# Nanobody mutations against a carrier domain-containing protein from Herbaspirillum

The surface covered here is a greasy helix edged with acids, plus a neighbouring loop that carries several aromatic and basic residues. It belongs to a carrier domain-containing protein from unclassified Herbaspirillum, and the sequence shown may be just one domain of it. The binder is a nanobody (VHH). Every structure and every verdict below is a computed estimate of interface quality, with no experiment behind it.

Target sequence: MAAAQSEIAQLILDSLREFFDEKKLPVPATLGLDSTFLQGDLPMDSLDLAVFLLILEEKTGRDPFRDGFRSFNTVADLVAIYAEQ

Starting nanobody: QVQLVETGGGLVQAGGSLRLSCVASGGIDSIAAWGWFRQAPGKERDFVAGIRRYTSSAYYQDSVKGRFTISRDNAKNTVYLQMNSLKPEDTAVYYCKALQHQSAPGVGFQSVWGRGTLVTVSS

Structure prediction before any mutation:
């Protein structure tokens, strides 16, 4: 349980670093589980985030948004969504 | 409910080209991004390409970079996948996906998937 959540957390954080590198943006020094998607902690808007979720589906093999609307604020929240399975 | 319909699949020889289309219809509220995925027989569904709404910012799986181009016609609610220099390895059912963004505390999404269109690349 905790090990699987930790693996998911590392995968999401690494995927965010890759995403920023592809956009030719610096990876924020404060990137972590407490980073917020909408409060300016990360150099992405909600449209970028939607594209990131498409990429993350490839890496995880999961689409937790298929069966209904899901919301989140922080990286930790997104980790929890993917850890539910 | 938003519906996605893919067209343009078919049989093509290696080295050939195809253009896929994905038309969105129904109660389209706020599509934030579009994606193409593909599933070869016996394989998991893999990301191919994605594009943001409103800009030409596009993302590609490494194996298709330089060969495939995703584009969008907002007036027609249509996303395209131009596939050039096709290889037998590109044989798959290609699916269109949209992520709808909705207002929420924080940020929220819901996925919509198309039915798929078969692409067969023969040697």
């Amino acid at each position: 349980m905790a090990a699987a959540q930790s693996e998911i957390a590392q995968l999401i954080l690494d995927s965010l670093r890759e995403f920023f590198d592809e956009k030719k943006l610096p990876v924020p020094a404060t990137l972590g589980l407490d980073s917020t998607f909408l409060q300016g902690d990360l150099p992405m808007d909600s449209l970028d985030l939607a594209v990131f979720l498409l990429i993350l589906e490839e890496k995880t093999g999961r689409d937790p948004f298929r069966d209904g609307f899901r919301s989140f604020n922080t990286v930790a929240d997104l980790v929890a969504i993917y850890a539910e399975q | 409910q938003v519906q996605l319909v893919e067209t343009g699949g078919g049989l093509v020889q290696a080295g050939g080209s195809l253009r896929l289309s994905c038309v969105a219809s129904g109660g389209i509220d706020s599509i934030a991004a579009w994606g193409w995925f593909r599933q070869a027989p016996g394989k998991e569904r893999d990301f191919v390409a994605g594009i943001r709404r409103y800009t030409s910012s596009a993302y590609y799986q490494d194996s298709v970079k330089g060969r495939f181009t995703i584009s969008r016609d907002n007036a027609k609610n249509t996303v395209y996948l131009q596939m050039n220099s096709l290889k037998p390895e590109d044989t798959a059912v290609y699916y269109c996906k949209a992520l709808q963004h909705q207002s929420a505390p924080g940020v929220g999404f819901q996925s919509v998937w198309g039915r798929g269109t078969l692409v067969t690349v023969s040697s």

Numbering runs sequentially along each chain. On the target, Leu47, Ala50, Val51, Leu53 and Leu54 supply most of the greasy helix, with Asp45, Asp48, Glu57, Glu58 and Asp63 around it. The loop side includes Phe65, Arg66, Gly68, Phe69, Arg70 and Phe72. The starting nanobody reached the helix with all three CDRs and some framework residues, while its long CDR3 also covered the loop.

Each mutant below was built on the best design so far, called the current lead, and replaced it only if it was predicted to be better.

## Y54D + Q110A

In CDR2, the binder's Tyr54 packed on the target's Leu47. In CDR3, its Gln110 lay against Gly68 and Phe69. This mutant put a small acid at the first position and a methyl group at the second.

Probably, Y54D + Q110A left the binder binding the target more tightly, so both mutations were kept in the new current lead. Asp54 still touched Leu47, and Ala110 still touched Phe69 but no longer Gly68. The listed contacts gained nothing, so they don't explain the improvement or say which mutation mattered.

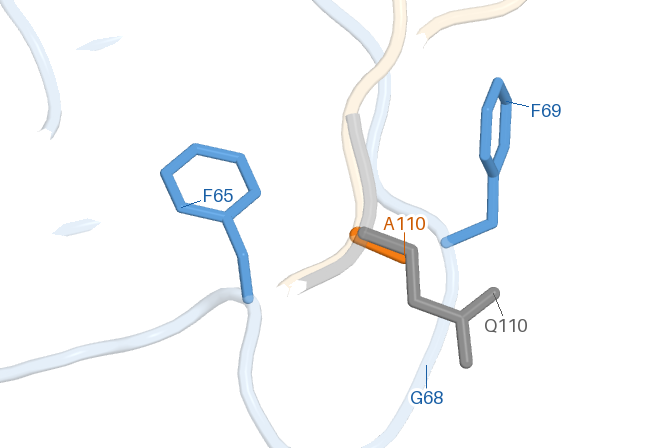
Close-up of Q110A near the target's Phe65, Gly68 and Phe69, with the old side chain in gray, the new one in orange and the target's residues in blue. Here and below, any dashes link polar atoms that lie close in one sampled model; some don't hold up in repeat predictions, and the text doesn't count them.

## A33L + V107P

Ala33, in CDR1, packed on the target's Ala50 and Val51. Val107, in CDR3, packed on Leu38, Leu49 and Phe72, and its backbone hydrogen-bonded with that of Phe72.

The interface with the target after A33L + V107P was plausibly as stable as before, and the current lead stayed put. Leu33 reached Leu54 as well, but the binder's Phe47 and Tyr59 lost contacts elsewhere. Pro107 kept the backbone bond and its packing on Leu38 only. The gains and losses may simply have offset each other.

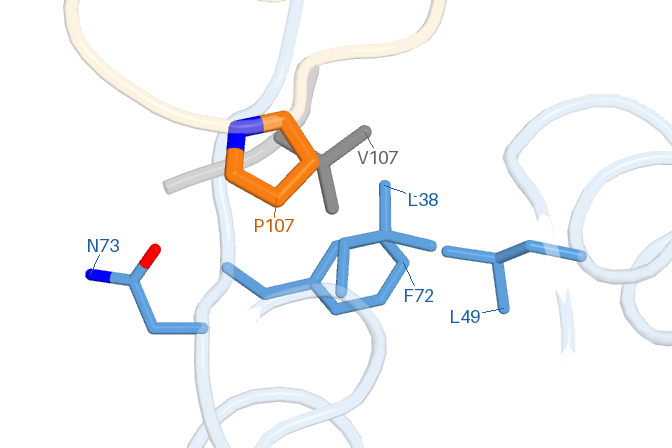
Close-up of V107P with the target's Leu38, Leu49, Phe72 and Asn73.

## R52F + L99V

Arg52, in CDR2, formed salt bridges with the target's Asp45 and Asp48 and packed on Leu47, though it also sat near the like-charged Lys23. Leu99, in CDR3, packed on Ala50, Leu53 and Leu54.

Flagging R52F + L99V: probably much looser than the current lead, which was retained. Phe52 packed on Leu47 and Val51, and Val99 lost Leu53. A large, uncharged ring is probably a poor match for a spot next to two acids, but the shorter Val99 could equally have contributed.

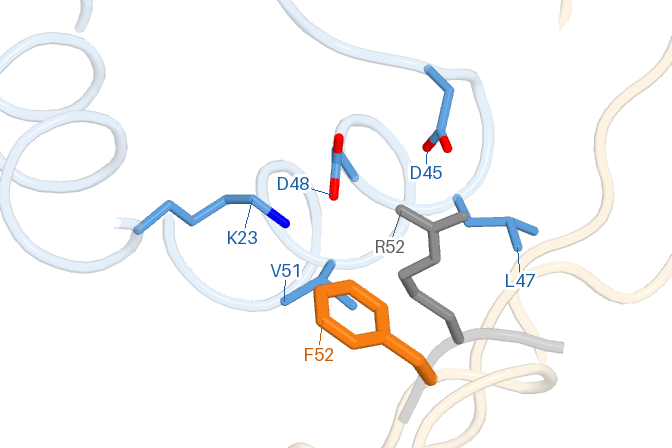
Close-up of R52F with the target's Lys23, Asp45, Leu47, Asp48 and Val51.

## R52F + A110S

The same Arg52, with its salt bridges to the target's Asp45 and Asp48, was again changed to phenylalanine. This time the partner was Ala110, which packed on Phe69.

Probably, R52F + A110S left the binder binding the target far less tightly, and neither mutation was carried forward. Phe52 lay on Leu47, Asp48 and Val51, while Ser110 made only glancing contact with Phe65, Gly68 and Phe69. The bulky ring beside the acids is again a plausible problem, though the polar Ser110 wasn't tested alone.

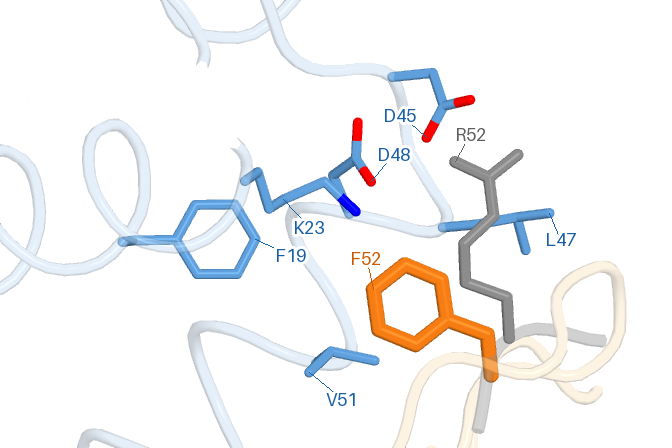
Close-up of R52F with the target's Phe19, Lys23, Asp45, Leu47, Asp48 and Val51.

## G108L + F109L

These neighbours sit in CDR3. Gly108 only grazed the target's Phe69, Arg70 and Ser71. Phe109 was buried among Leu49, Ala50, Leu53, Phe65 and Phe72, with a backbone hydrogen bond to Arg70.

The interface with the target after G108L + F109L was plausibly less stable, and the current lead held. Leu108 packed properly on Phe69, Arg70 and Ser71. Leu109 kept the backbone bond but lost Ala50. Leucine is greasy but lacks an aromatic ring, so it may have filled the pocket less well.

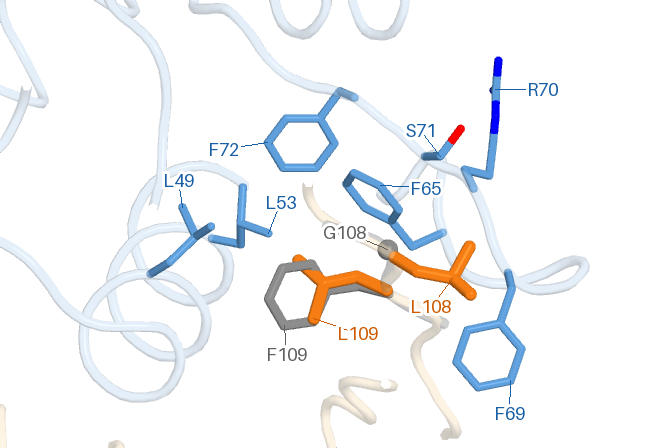
Close-up of F109L and G108L with the target's Leu49, Leu53, Phe65, Phe69, Arg70, Ser71 and Phe72.

## D54W + S111Y

Asp54, in CDR2, touched the target's Leu47. Ser111, late in CDR3, hydrogen-bonded to Asp63, packed on Phe65 and shared a backbone hydrogen bond with it.

Flagging D54W + S111Y: probably far looser than the current lead, which carried on unchanged. The model couldn't place this mutant reliably, so there are no new contacts to interpret. Two large aromatics replacing two small polar residues may have been too bulky, but the culprit can't be singled out.

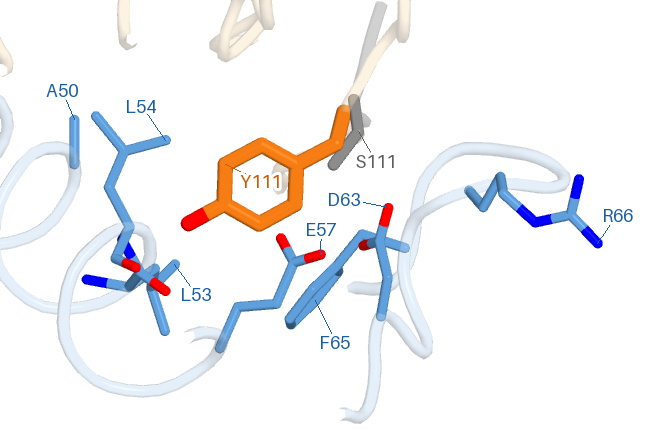
Close-up of S111Y with the target's Ala50, Leu53, Leu54, Glu57, Asp63, Phe65 and Arg66.

## V107P + G108N

Val107 packed on the target's Leu38, Leu49 and Phe72 and held its backbone bond to Phe72. Next to it, Gly108 had only light contact with Phe69, Arg70 and Ser71.

Probably, V107P + G108N left the binder binding the target about as tightly, so the lead didn't change. Pro107 kept all of Val107's contacts, and Asn108 packed on Phe69 and Ser71. The binder's Ser111 side chain also gained hydrogen bonds to the backbone of Phe65 and Arg66. Why those extra contacts brought no predicted benefit isn't clear.

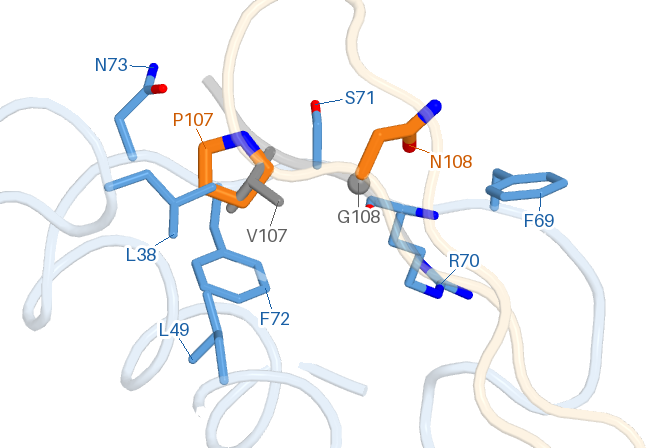
Close-up of V107P and G108N with the target's Leu38, Leu49, Phe69, Arg70, Ser71, Phe72 and Asn73.

## G50Y + Y59A

Both positions are in CDR2. Gly50 brushed the target's Leu54, while Tyr59 packed on Phe19, Lys23, Val51 and Ile55.

The interface with the target after G50Y + Y59A was plausibly as stable as before, and the lead remained as it was. Tyr50 packed on Val51, Leu54 and Ile55, while Ala59 made no lasting contact. The new aromatic probably made up for part of what the old one had covered.

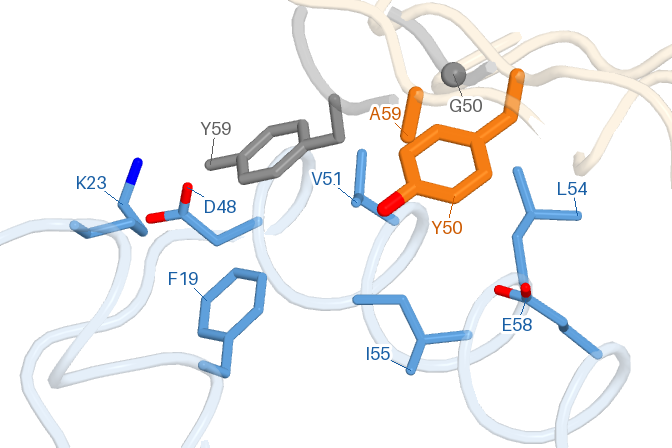
Close-up of Y59A and G50Y with the target's Phe19, Lys23, Asp48, Val51, Leu54, Ile55 and Glu58.

## R52G + V107P

Arg52 had its salt bridges to the target's Asp45 and Asp48 and sat near Lys23. Val107 packed on Leu38, Leu49 and Phe72. Here the first lost its side chain and the second became proline.

Flagging R52G + V107P: probably tighter than the current lead, so this mutant took over with both mutations. Gly52 barely met Val51, but the binder's neighbouring Arg53 now formed a salt bridge with Asp45. Pro107's backbone bonded to Ser71 instead of Phe72. Arg53 may have taken over part of Arg52's charge pairing, though the pair doesn't show which mutation helped.

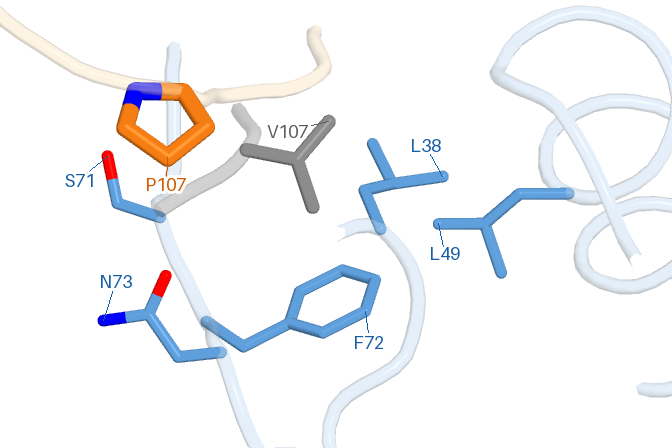
Close-up of V107P with the target's Leu38, Leu49, Ser71, Phe72 and Asn73.

## A33L + F109S

Ala33 packed on the target's Ala50. Phe109 still filled the pocket formed by Leu49, Ala50, Leu53, Phe65 and Phe72.

Probably, A33L + F109S left the binder binding the target far less tightly, and it was dropped. Leu33 spread over Leu47, Ala50, Val51 and Leu54, but Ser109 packed only on Phe65, keeping its backbone bond to Arg70. The binder's Arg53 also lost Asp45. A small polar side chain is probably a poor filler for a greasy pocket.

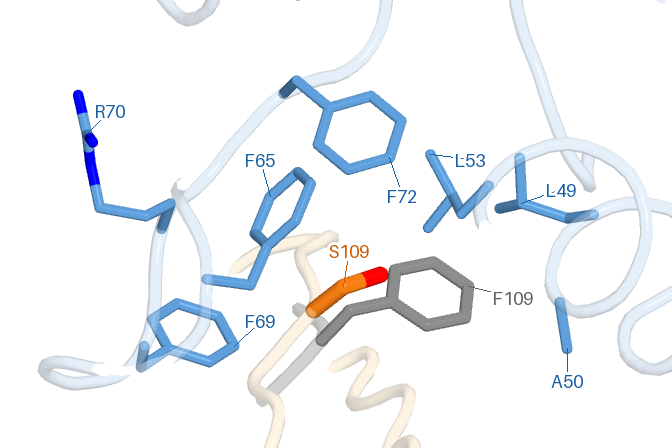
Close-up of F109S with the target's Leu49, Ala50, Leu53, Phe65, Phe69, Arg70 and Phe72.

## F109H + A110K

Phe109 was changed again, from the same greasy pocket on the target, together with Ala110, which lay on Gly68 and Phe69.

The interface with the target after F109H + A110K was plausibly less stable, so the lead stood. His109 lost Ala50 but kept the other packing and the backbone bond, and Lys110 touched the same two residues as alanine had. Histidine is aromatic but more polar than phenylalanine, which may suit this pocket less.

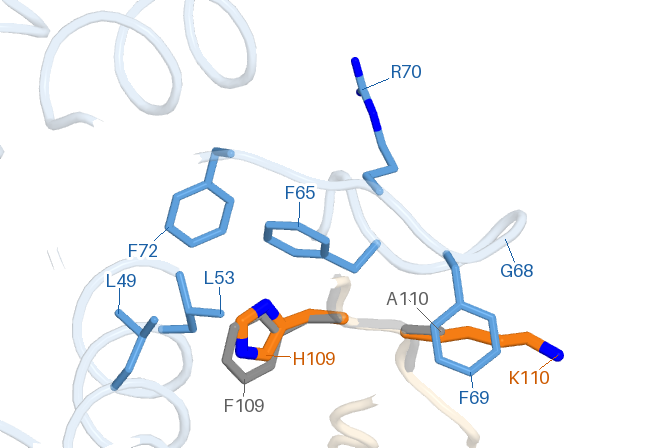
Close-up of F109H and A110K with the target's Leu49, Leu53, Phe65, Gly68, Phe69, Arg70 and Phe72.

## I51T + L99F

Ile51, in CDR2, was only lightly in touch with the target's Val51 and Leu54. Leu99 packed on Ala50 and Leu53.

Flagging I51T + L99F: probably much looser than the current lead, which was kept. Phe99 reached Leu53, Leu54 and Phe65 but lost Ala50, and the binder's Arg53 lost its salt bridge with Asp45. The larger ring may have fitted poorly where leucine had sat, though I51T could share the blame.

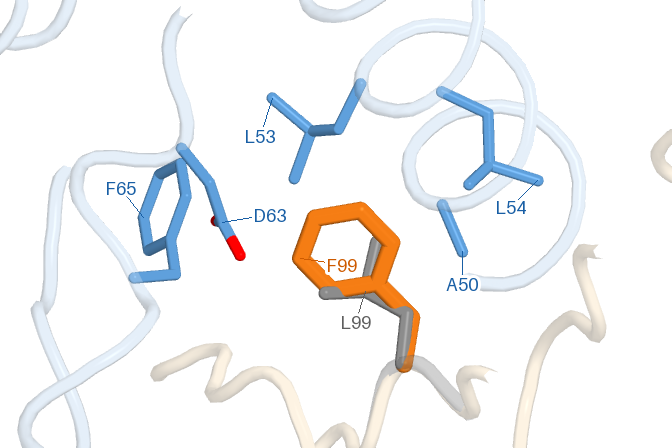
Close-up of L99F with the target's Ala50, Leu53, Leu54, Asp63 and Phe65.

## R53S + A104E

Arg53, in CDR2, formed salt bridges with the target's Asp45 and Asp48 and packed on Leu47. Ala104, in CDR3, had no steady contact with the target.

Probably, R53S + A104E left the binder binding the target less tightly, and the lead was unaffected. Ser53 barely met Leu47, and Glu104 found no partner. Losing a positive charge that faced two acids is a likely reason, although the added negative charge can't be ruled out.

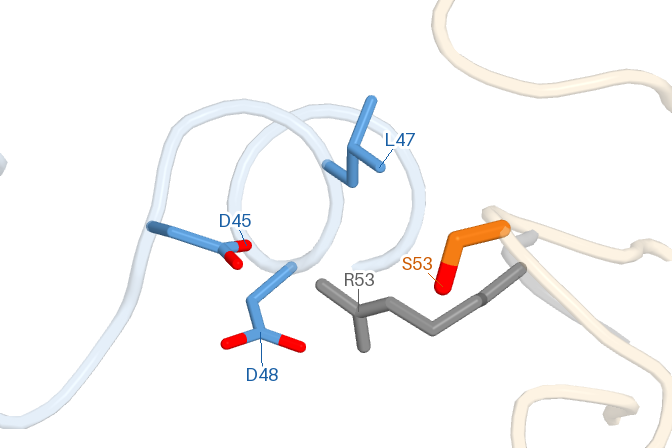
Close-up of R53S with the target's Asp45, Leu47 and Asp48.

## L99K + S111T

Leu99 packed on the target's Ala50 and Leu53. Ser111 hydrogen-bonded to Asp63 and, through its backbone, to Phe65.

The interface with the target after L99K + S111T was plausibly less stable, and the mutant was set aside. Lys99 gained a salt bridge with Asp63, and Thr111 kept both hydrogen bonds, but the binder's Trp113 lost its own bond to Asp63. Putting a charge against a mostly greasy patch may have cost more than the salt bridge returned.

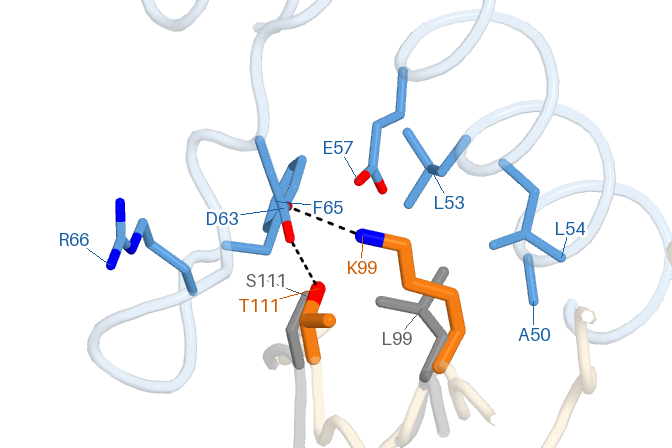
Close-up of L99K and S111T with the target's Ala50, Leu53, Leu54, Glu57, Asp63, Phe65 and Arg66.

## A32K + R53A

Ala32, in CDR1, lightly touched the target's Ser46, Leu47 and Ala50. Arg53 held its salt bridges to Asp45 and Asp48. The mutant added a positive charge at one position and removed one at the other.

Flagging A32K + R53A: probably looser than the current lead, which was left alone. Lys32 packed on Leu47 but formed no salt bridge, and Ala53 barely met Leu47. The new charge apparently didn't stand in for the one lost.

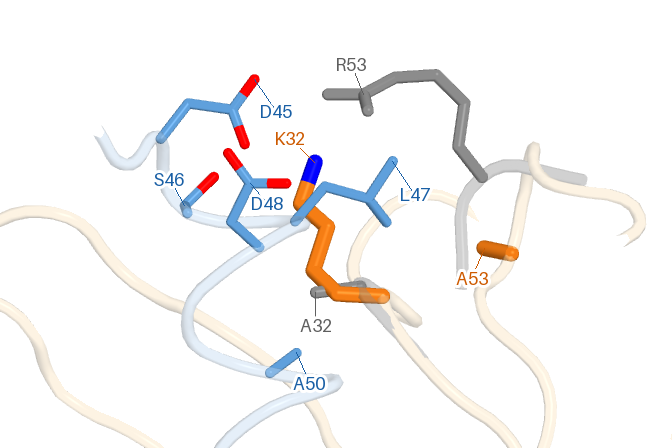
Close-up of A32K and R53A with the target's Asp45, Ser46, Leu47, Asp48 and Ala50.

## R53M + A110M

Arg53 paired with the target's Asp45 and Asp48 and packed on Leu47. Ala110 lay on Gly68 and Phe69. Both became methionine.

Probably, R53M + A110M left the binder binding the target less tightly, so the lead was retained. Met53 kept Leu47 but not the acids, and Met110 touched the same residues as alanine. A long but uncharged side chain can't replace arginine's salt bridges, which may be the reason.

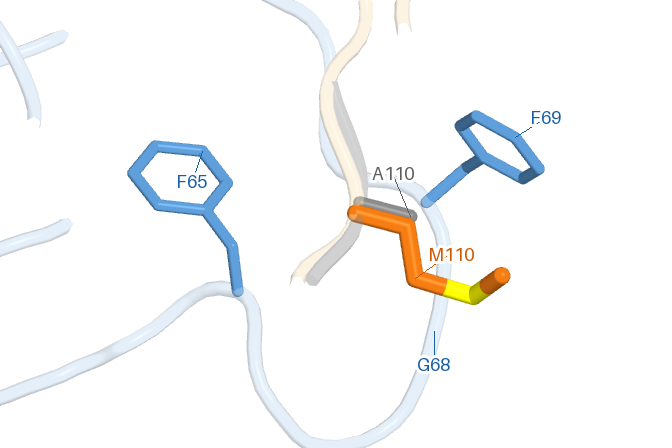
Close-up of A110M with the target's Phe65, Gly68 and Phe69.

## P105N + G108N

Both positions are in CDR3. Pro105 had no steady contact with the target, and Gly108 only skimmed Phe69, Arg70 and Ser71.

The interface with the target after P105N + G108N was plausibly more stable, and both mutations went into a new current lead. Asn105 came just within reach of Asn73, and Asn108 packed on Phe69. The added contact with Phe69 may have helped, but the two mutations weren't separated.

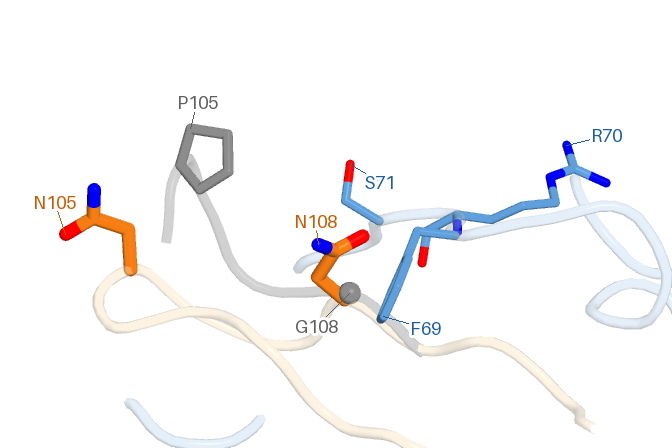
Close-up of G108N and P105N with the target's Phe69, Arg70 and Ser71.

## Q102V + N105G

Gln102, in CDR3, packed on the target's Phe69, and Asn105 was just within reach of Asn73.

Flagging Q102V + N105G: probably indistinguishable from the current lead, which therefore stayed. Val102 still packed on Phe69, and Gly105's backbone hydrogen-bonded to Gln39. Either side chain at 102 can apparently cover Phe69.

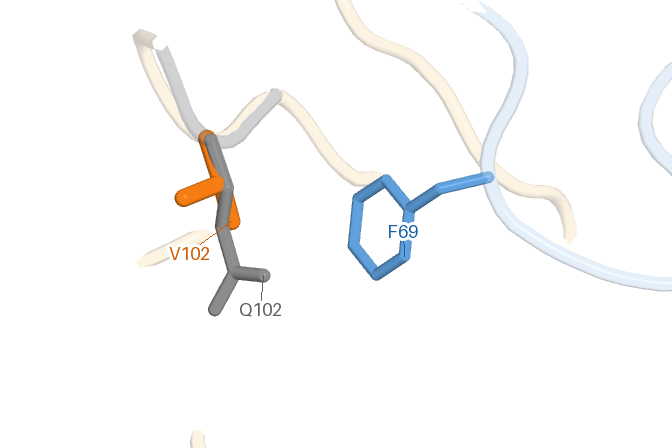
Close-up of Q102V with the target's Phe69.

## S57D + L99Q

Ser57, in CDR2, lightly touched the target's Val51. Leu99 packed on Ala50 and Leu53.

Probably, S57D + L99Q left the binder binding the target far less tightly, and the lead survived. Asp57 gained a salt bridge with Lys23, and Gln99 still touched Ala50 and Leu53. However, the binder's Arg53 lost Asp45, and its Tyr59 lost Glu58. A polar side chain at 99 probably suits those greasy neighbours less well.

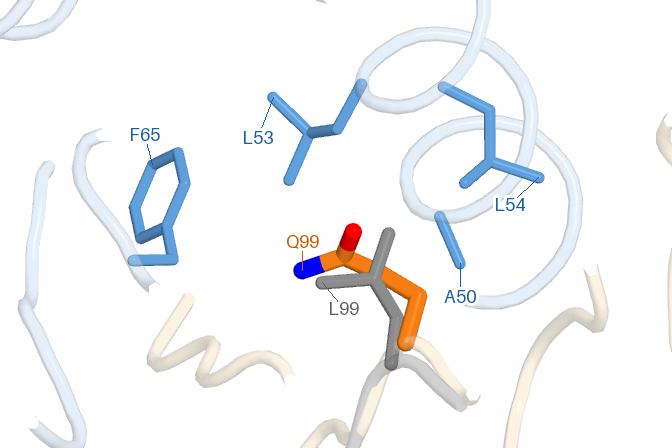
Close-up of L99Q with the target's Ala50, Leu53, Leu54 and Phe65.

## The best design

The best design was therefore the mutant that brought in P105N + G108N. Relative to the start it carried Y54D, Q110A, R52G, V107P, P105N and G108N, and it was predicted to bind far better.

Final nanobody: QVQLVETGGGLVQAGGSLRLSCVASGGIDSIAAWGWFRQAPGKERDFVAGIGRDTSSAYYQDSVKGRFTISRDNAKNTVYLQMNSLKPEDTAVYYCKALQHQSANGPNFASVWGRGTLVTVSS

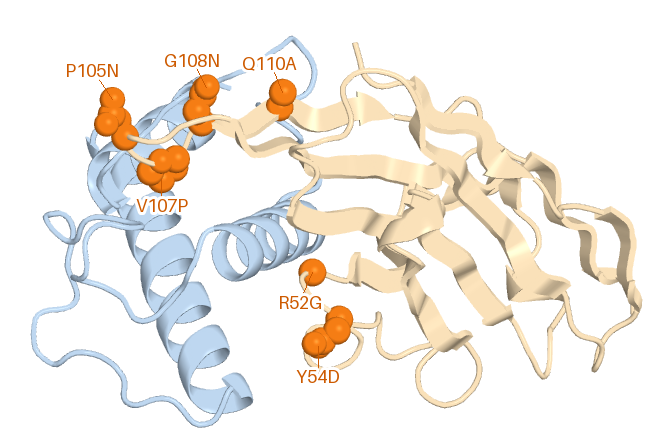
The whole final complex, with the target in pale blue, the binder in pale orange and the side chains that differ from the start as orange spheres.

## What this target wants from a binder

The predictions favor a greasy CDR3 core. Phe109 belongs in the pocket formed by the target's Leu49, Ala50, Leu53, Phe65 and Phe72: leucine, serine and histidine all did worse there, each alongside another mutation. Leu99 suits Ala50 and Leu53, and valine, phenylalanine, lysine and glutamine all came with losses, again never tested alone.

At the acidic edge, they favor one well-placed arginine. Arg53 faces Asp45, and serine, alanine and methionine each looked worse there. At position 52, phenylalanine was poor twice, while glycine was accepted alongside V107P.

Around the loop, small or modest side chains look sufficient. Ala110 against Phe69 was never improved upon, Asn108 adds packing there, and Pro107 was neutral or part of a gain. Ser111 is best left to its bonds with Asp63 and Phe65, since tyrosine and, less severely, threonine came with losses.

What to avoid is bulk at 52, polar or charged groups at 99, and anything that costs Arg53 its acid. Because every mutant changed two positions at once, these remain leanings, and single mutations would be the way to test them.